The surface covered by this binder is a mostly greasy patch with charges around it. Helices on the target supply a tryptophan, several leucines, a histidine, an arginine and glutamates; a neighboring loop adds methionine, isoleucine and proline. At one edge, a tyrosine sits near a short stretch of strand. The target is an SsgA family sporulation/cell division regulator from Streptomyces, a family known for its role in sporulation-specific cell division. The binder is a 68-residue minibinder built from three helices. Every structure here, and every gain, loss or tie, is a computational estimate and not a laboratory measurement.

Target sequence: MTTVRAQTQLELLDDGHPRPRPVPTTFTYRSDDPYAVRVTFGERVGTQVEWTFARELLIEGLRRSSGTGDVTVHRAEAPPGQEGPTSVRITLSSPQGRAILAMRPIDLEIFLEQTRAVVVYGSEHLHMRIPWERLTEELWWHPNPHR

Starting binder sequence: SNEEESEELFSELLLLARLFQRGIISESEFKELMMDAAREFFKAIGAEDYVDYDEIEEELEEFVEKLQ

Computed backbone of the complex, before any changes:
């Protein structure tokens, strides 16, 4: 089993602040869970937020201008008549609210290429294993082991 | 899709583990249901010829020990 990990900073948009706010973010990919990418937002244990994305969603979002569902990923171009960097925008929706995060396309491209070097696109079924570690983490976070 | 099947598997396995933790199903029922779900999943994604179910069963035994 091989783990690919990338640490970067995303920009939190549309949170009522006049400037985008940096969010330290970690992308994690495991070859034995080849369909999924784990994304951890924030630095502090206990306050960080974790989401699991389909790797294919990130691939499509990098190459297309739109996405669908409670989690969307799409490429956002600079406004017309302006020179500006293209970004990839991730929209997260939950009962608690909505968040829009932006990242440089190059950062996502590098991460996804690293995952492809470990598990070639379309060969995921050959690497798939039972997600024991993911199950353990989910069960652990709900019970309090110190009580 | 295989991505949808993978997430459905995770959800099913998590539910089974919680039923076992709460004493709703026995250890033997838990193991049987887990192996049934694994076999069905790998068949559905076309990977059954690449999977060692004896290895999965050994991993399941270790997982059960961790839950106890």
């Amino acid at each position: 089993m091989t783990t690919v990990r990338a640490q970067t900073q995303l920009e939190l948009l549309d949170d009522g602040h006049p400037r985008p706010r940096p969010v330290p973010t970690t992308f994690t990919y495991r070859s034995d869970d080849p369909y999924a990418v784990r994304v951890t937002f924030g630095e502090r244990v206990g306050t960080q937020v974790e989401w699991t994305f389909a790797r294919e969603l990130l691939i499509e979002g990098l190459r297309r201008s739109s996405g669908t569902g409670d989690v969307t990923v799409h490429r956002a171009e600079a406004p017309p008549g302006q020179e500006g960097p293209t970004s990839v925008r991730i929209t997260l929706s939950s009962p608690q609210g909505r968040a829009i995060l932006a990242m440089r396309p190059i950062d996502l491209e590098i991460f996804l290429e690293q995952t492809r070097a470990v598990v070639v696109y379309g060969s995921e079924h050959l690497h798939m294993r039972i997600p024991w570690e993911r199950l353990t983490e989910e069960l652990w976070w709900h019970p309090n082991p110190h009580r | 899709s295989n991505e949808e099947e993978s997430e459905e598997l995770f959800s099913e396995l998590l539910l089974l583990a919680r039923l076992f933790q709460r004493g709703i199903i026995s250890e033997s029922e838990f193991k049987e249901l887990m192996m049934d779900a694994a076999r069905e999943f790998f068949k559905a994604i076309g990977a059954e010829d690449y999977v060692d179910y004896d290895e999965i069963e050994e991993e399941l035994e270790e997982f059960v020990e961790k839950l106890q």

In the starting model, helix 1 of the binder ran from the target's Tyr35, contacted by Asn2 and Glu3, to Leu135 and Leu139, covered by Phe10, Leu13 and Leu14. Helix 2 placed Phe41, Phe42 and Ile45 around the target's Met128. Helix 3 set Glu59, Leu60 and Phe63 against Trp132. This design was the first baseline. Each mutant was compared with the current baseline, and replaced it only when predicted to be better.

The first mutant carried two mutations: leucine in place of Arg18 on helix 1, and leucine in place of Ile56 on helix 3. Arg18 had rested on the target's Leu139, and Ile56 on Ile130. The pair came out behind in the prediction, so neither mutation was kept. Leu18 still covered Leu139 and also reached His142, while Leu56 stayed on Ile130. The contacts do not explain the loss, nor show which mutation caused it.

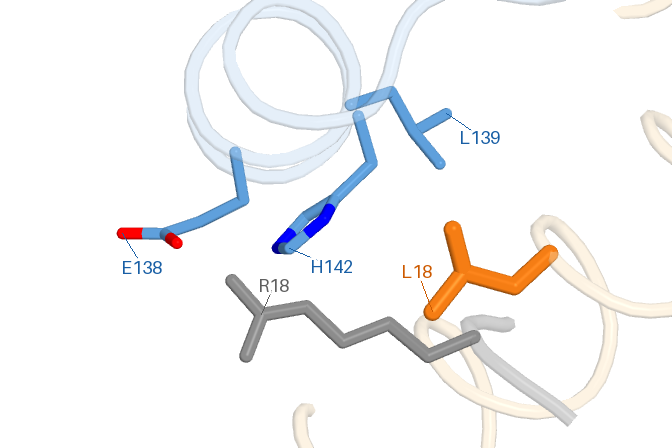
Close-up of leucine in place of Arg18, near the target's Glu138, Leu139 and His142, with the old side chain in gray, the new one in orange and the target's residues in blue. Only one of the repeated predictions is pictured each time, with dashes for its possible hydrogen bonds; the description keeps to bonds found in a majority of the models.

Next came tyrosine in place of Asn2, near the start of helix 1. Asn2 had made a hydrogen bond to the target's Tyr35 and lay against it. This mutation was expected to hurt badly, and the baseline stayed put. The model could not place the mutant reliably on the target, so it offers no new contacts to read. Tyrosine is much bulkier than asparagine, and may simply have been too large for this spot.

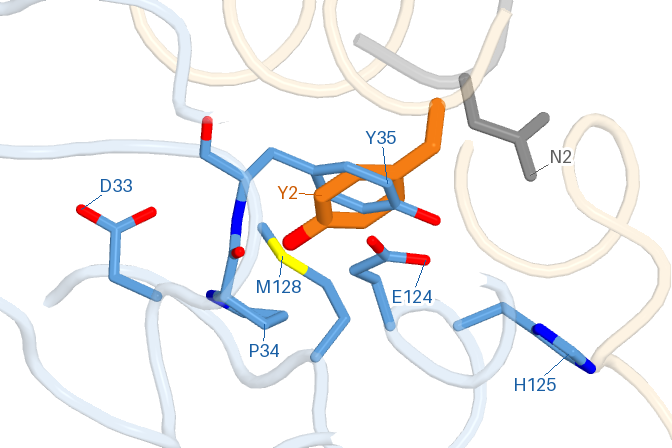
Close-up of tyrosine in place of Asn2, laid onto the earlier design's pose, with the target's Asp33, Pro34, Tyr35, Glu124, His125 and Met128.

On helix 3, histidine was tried in place of Glu59, which had both hydrogen-bonded to the target's Trp132 and lain against it. The mutant ranked about level with the baseline in the prediction, and was not carried forward. His59 lost the hydrogen bond but kept its contact with Trp132, which may have been enough to hold the balance.

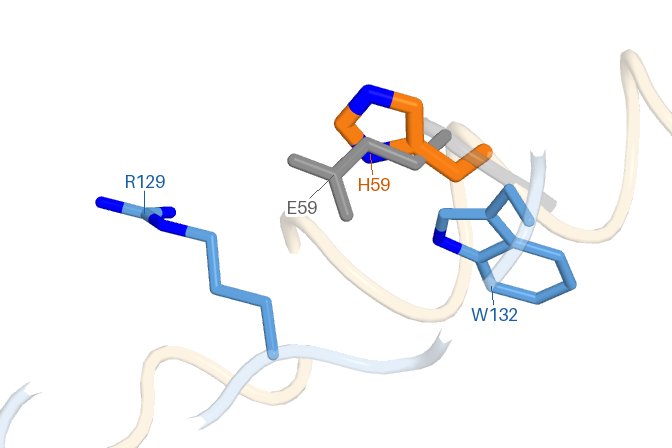
Close-up of histidine in place of Glu59, with the target's Arg129 and Trp132.

Position 18 came up again, this time with glutamate in place of Arg18, whose contact was with the target's Leu139. Reversing the charge was expected to make little difference, and the baseline kept its arginine. Glu18 only grazed Leu139. The likely reading is that the arginine's charge was contributing little here.

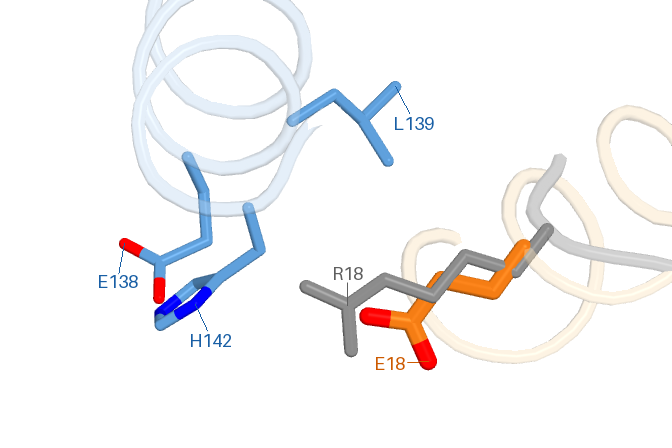
Close-up of glutamate in place of Arg18, with the target's Glu138, Leu139 and His142.

Another mutant had leucine in place of Tyr50, a loop residue that had covered the target's Leu126. In the prediction it was a near tie, and Tyr50 remained in the baseline. Leu50 held on to Leu126, probably because either side chain can offer a nonpolar surface to a leucine.

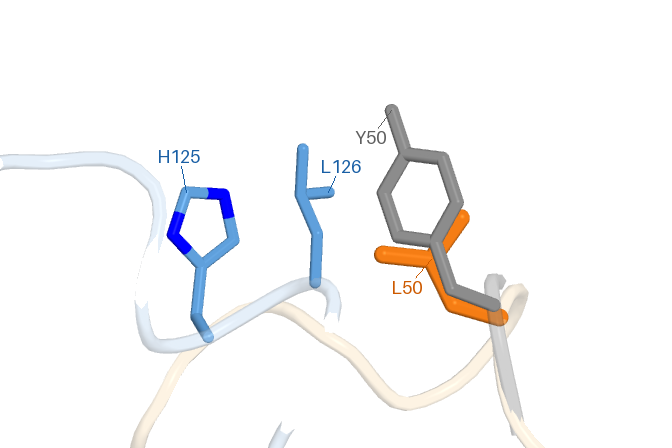
Close-up of leucine in place of Tyr50, with the target's His125 and Leu126.

Two mutations then arrived together: methionine in place of Phe41 on helix 2, and glutamine in place of Phe63 on helix 3. Phe41 had sat on the target's Met128, and Phe63 on Trp132 and Leu135. The double mutant ranked far lower in the prediction, and both phenylalanines stayed. Met41 made only marginal contact with Arg129 and Pro131, and Gln63 kept Trp132 but lost Leu135. Elsewhere, Phe10, Met34 and Ala38 gained contacts, but Asn2 lost its hydrogen bond to Tyr35, Phe42 left Ile130 and Ile45 left His125. Polar glutamine is probably a poor match for a greasy patch, though the two mutations cannot be separated.

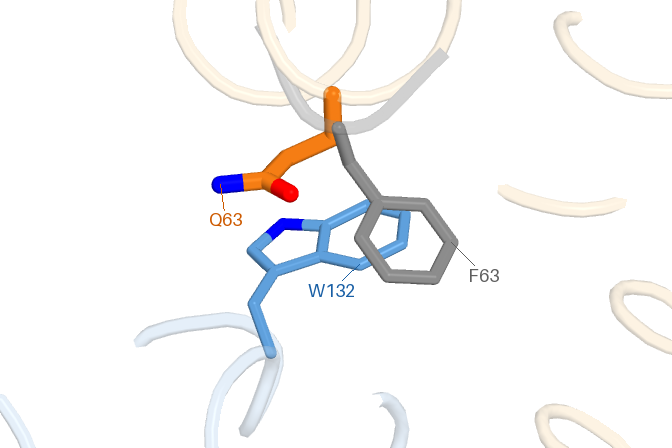
Close-up of glutamine in place of Phe63, with the old binder laid onto the new pose and the target's Trp132 shown.

Lysine in place of Glu59 was a second test of the residue that hydrogen-bonded to the target's Trp132 and rested on it. It was predicted to be neutral, and the baseline was unchanged. Lys59, like His59, gave up the hydrogen bond but stayed against Trp132. That contact may therefore matter more than the hydrogen bond.

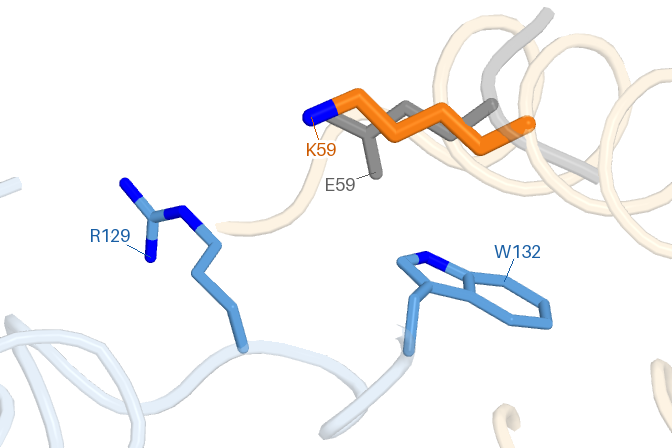
Close-up of lysine in place of Glu59, with the target's Arg129 and Trp132.

Tyrosine in place of Phe41 tested helix 2 without a partner mutation. Phe41 had lain on the target's Met128. The mutant came out behind in the prediction, leaving Phe41 in place. Tyr41 still covered Met128, but Ile45 and Ala47 both lost His125, and the binder's Glu7 drew close to the target's Asp33, which has the same charge. The added polar hydroxyl may suit this nonpolar spot less well.

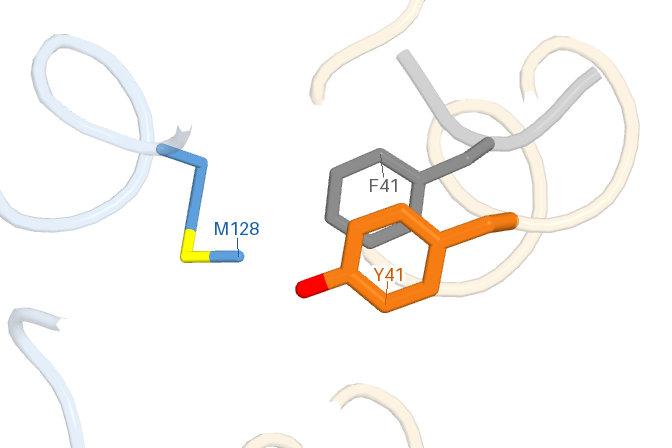
Close-up of tyrosine in place of Phe41, with the target's Met128.

Two mild mutations followed: aspartate in place of Asn2, and aspartate in place of Glu40 on helix 2. Asn2 had its hydrogen bond and contact with the target's Tyr35; Glu40 had no steady contact with the target. Together they were expected to hurt, and neither was adopted. Asp2 kept both interactions with Tyr35, and Asp40 still touched nothing steadily. The contacts leave the drop unexplained.

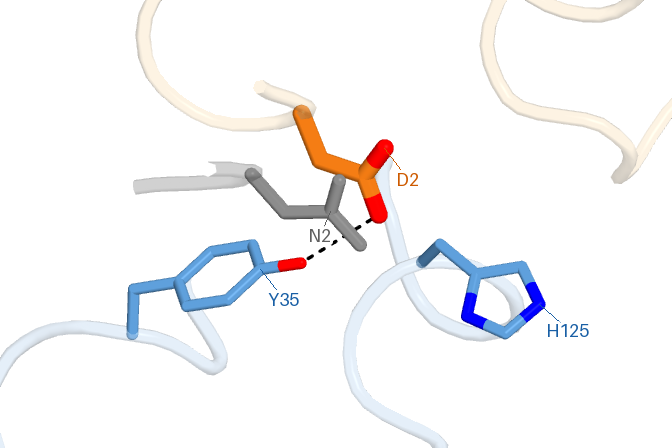
Close-up of aspartate in place of Asn2, with the target's Tyr35 and His125.

The next pair was asparagine in place of Arg18 and lysine in place of Glu55 on helix 3. Arg18 had touched the target's Leu139, while Glu55 had no steady contact. The prediction put the mutant level with the baseline, which stayed as it was. Asn18 made only light contact with Leu139 and His142, Lys55 made none that held, and the binder's Arg22 picked up Asn144. Position 18 again looked undemanding, perhaps because its contact was small to begin with.

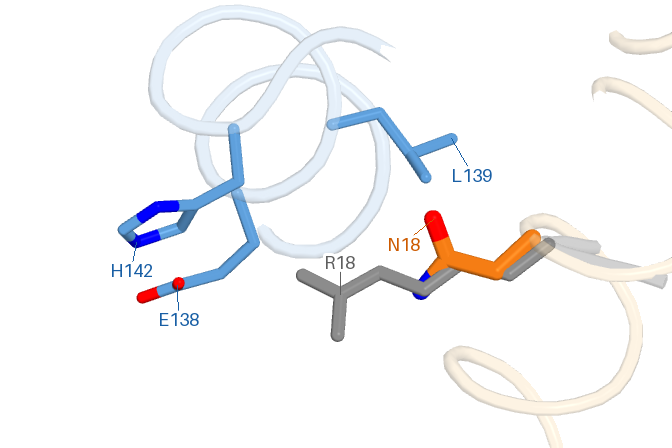
Close-up of asparagine in place of Arg18, with the target's Glu138, Leu139 and His142.

Tyrosine in place of Phe42 changed a helix 2 residue that had spanned the target's Met128, Arg129 and Ile130. Little change was predicted, and Phe42 stayed. The side chain of Tyr42 formed a hydrogen bond to the backbone of Met128 and still covered Ile130, while Phe10 gained Pro131. The new hydrogen bond may have paid for the lost packing.

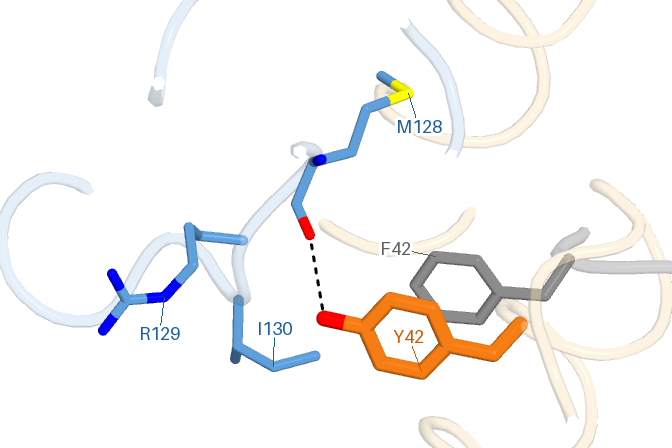
Close-up of tyrosine in place of Phe42, with the target's Met128, Arg129 and Ile130.

Then came glutamate in place of Leu13 on helix 1, with leucine in place of Ile45 on helix 2. Leu13 had covered the target's Ile130 and Leu135, and Ile45 had covered His125 and Met128. The pair ranked far lower in the prediction, and the baseline kept both original residues. No trustworthy placement on the target emerged. A charged glutamate among nonpolar residues is the likelier culprit, but the pair was never split.

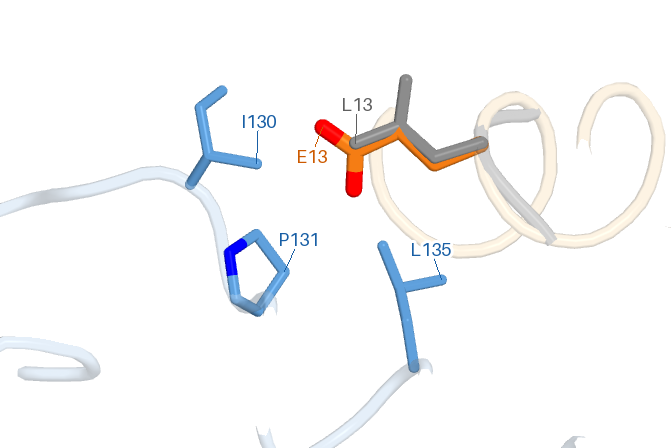
Close-up of glutamate in place of Leu13, laid onto the earlier design's pose, with the target's Ile130, Pro131 and Leu135.

Helix 1 was the site of another pair: lysine in place of Glu4, and phenylalanine in place of Leu9. Glu4 had no steady contact with the target, and Leu9 only skimmed Ile130. This mutant came out ahead in the prediction, so both mutations entered the baseline. Lys4 still made no steady contact, while Phe9 settled firmly against Ile130. The larger aromatic side chain probably helped, though a contribution from Lys4 cannot be excluded.

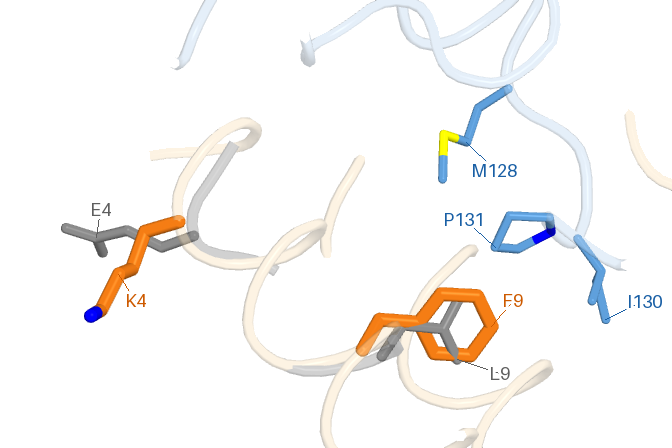
Close-up of phenylalanine in place of Leu9 and lysine in place of Glu4, with the target's Met128, Ile130 and Pro131.

Serine in place of Ala17 was tested on this new baseline. Ala17 had sat against the target's Leu139. The mutation was expected to be neutral, and alanine stayed. Ser17 kept the same contact, as might be expected from two similarly small side chains.

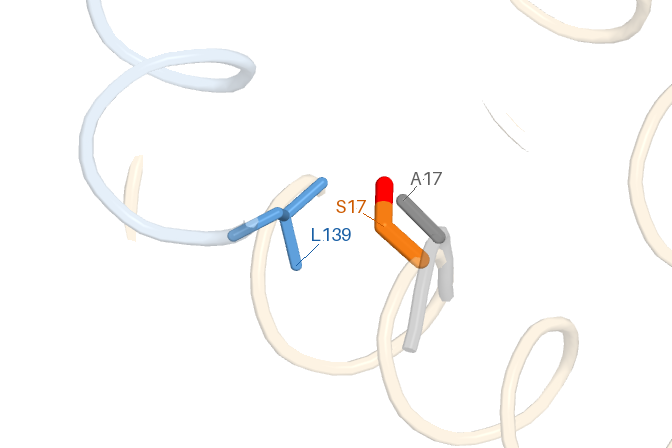
Close-up of serine in place of Ala17, with the target's Leu139.

Isoleucine in place of Phe9 probed the newly introduced aromatic residue, which covered the target's Ile130. The mutant ranked lower in the prediction, and Phe9 was retained. Ile9 made no steady contact with the target, even though Leu13 gained Ile130 and Leu67 gained Leu139. Isoleucine is smaller, and probably could not fill the space that phenylalanine had.

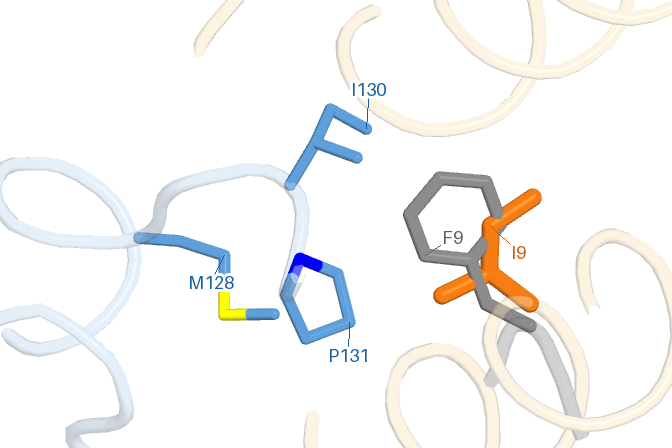
Close-up of isoleucine in place of Phe9, with the target's Met128, Ile130 and Pro131.

Valine in place of Phe41 returned to the helix 2 residue lying on the target's Met128. It was expected to help, and Val41 joined Lys4 and Phe9 in the baseline. Val41 kept Met128, and Ser6 and Phe9 now touched that methionine too, although Phe42 lost Ile130. A smaller nonpolar side chain may have left room for these neighbors to share Met128.

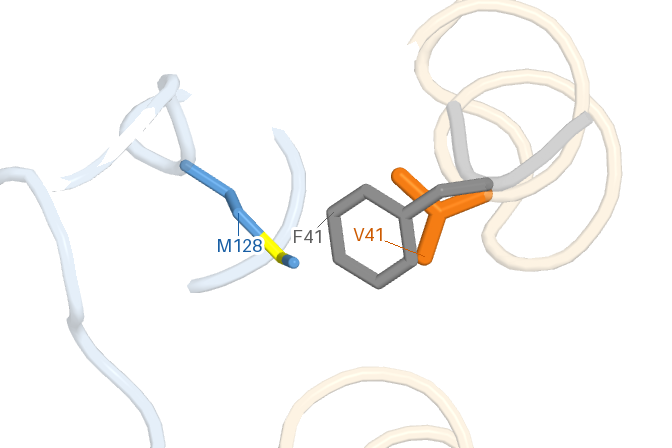
Close-up of valine in place of Phe41, with the target's Met128.

Another mutant combined glutamine in place of Glu7 on helix 1 with isoleucine in place of Leu60 on helix 3. In the current baseline Glu7 only brushed the target's Thr52, while Leu60 rested on Trp132. The two designs were predicted to be about equal, and the baseline was kept. Gln7 had no steady contact; Ile60 held Trp132 and added Ile130, but Leu13 lost Leu135. That gain and loss may have roughly cancelled.

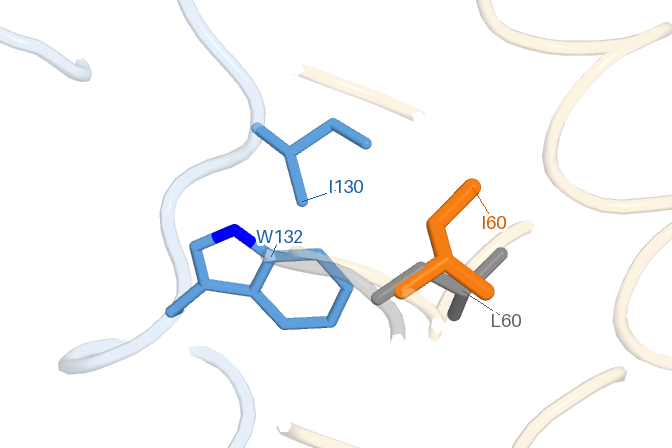
Close-up of isoleucine in place of Leu60, with the target's Ile130 and Trp132.

The best design overall was therefore the one carrying Lys4, Phe9 and Val41, predicted to be far better than the starting binder.

Final binder sequence: SNEKESEEFFSELLLLARLFQRGIISESEFKELMMDAAREVFKAIGAEDYVDYDEIEEELEEFVEKLQ

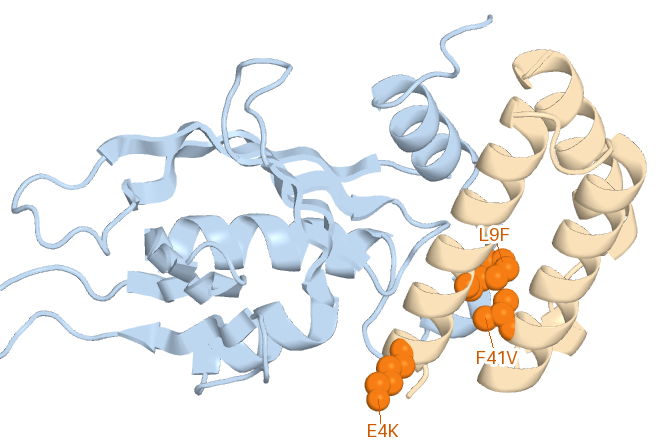
The whole final complex, with the target in pale blue, the binder in pale orange and the side chains that differ from the start as orange spheres.

What this target wants, according to the predictions, is a broad nonpolar face with a few polar contacts at its edges. Met128 and Ile130 are the center of the improvements. Position 9 favored phenylalanine: isoleucine alone in its place was predicted to be worse, while the gain over leucine came together with Lys4. Position 41 favored compact, nonpolar valine once Phe9 was present; tyrosine there, tried on the earlier baseline, was predicted to hurt. Position 42 accepted phenylalanine or tyrosine.

Around Trp132 and Leu135, the models place Leu13, Leu60 and Phe63. Nonpolar side chains look like the safe choice, since the mutants with Glu13 or Gln63 fell far behind, though each carried a second mutation. Position 59 seems to need only a side chain that stays against Trp132, as glutamate, histidine and lysine came out about equal.

At Tyr35, the predictions favor keeping Asn2. Tyrosine was expected to be very damaging, and aspartate also fell behind, though alongside Asp40. The edge near Leu139 is more forgiving: position 17 accepted alanine or serine, and position 18 accepted glutamate, or asparagine paired with Lys55. Leucine at 18 was tested only with Leu56, and that pair lost ground. Position 50, over Leu126, accepted tyrosine or leucine.

The predictions therefore favor spending effort on nonpolar fit around Met128 and Ile130, and avoiding bulk at position 2 and, more tentatively, charged or polar replacements in the greasy center.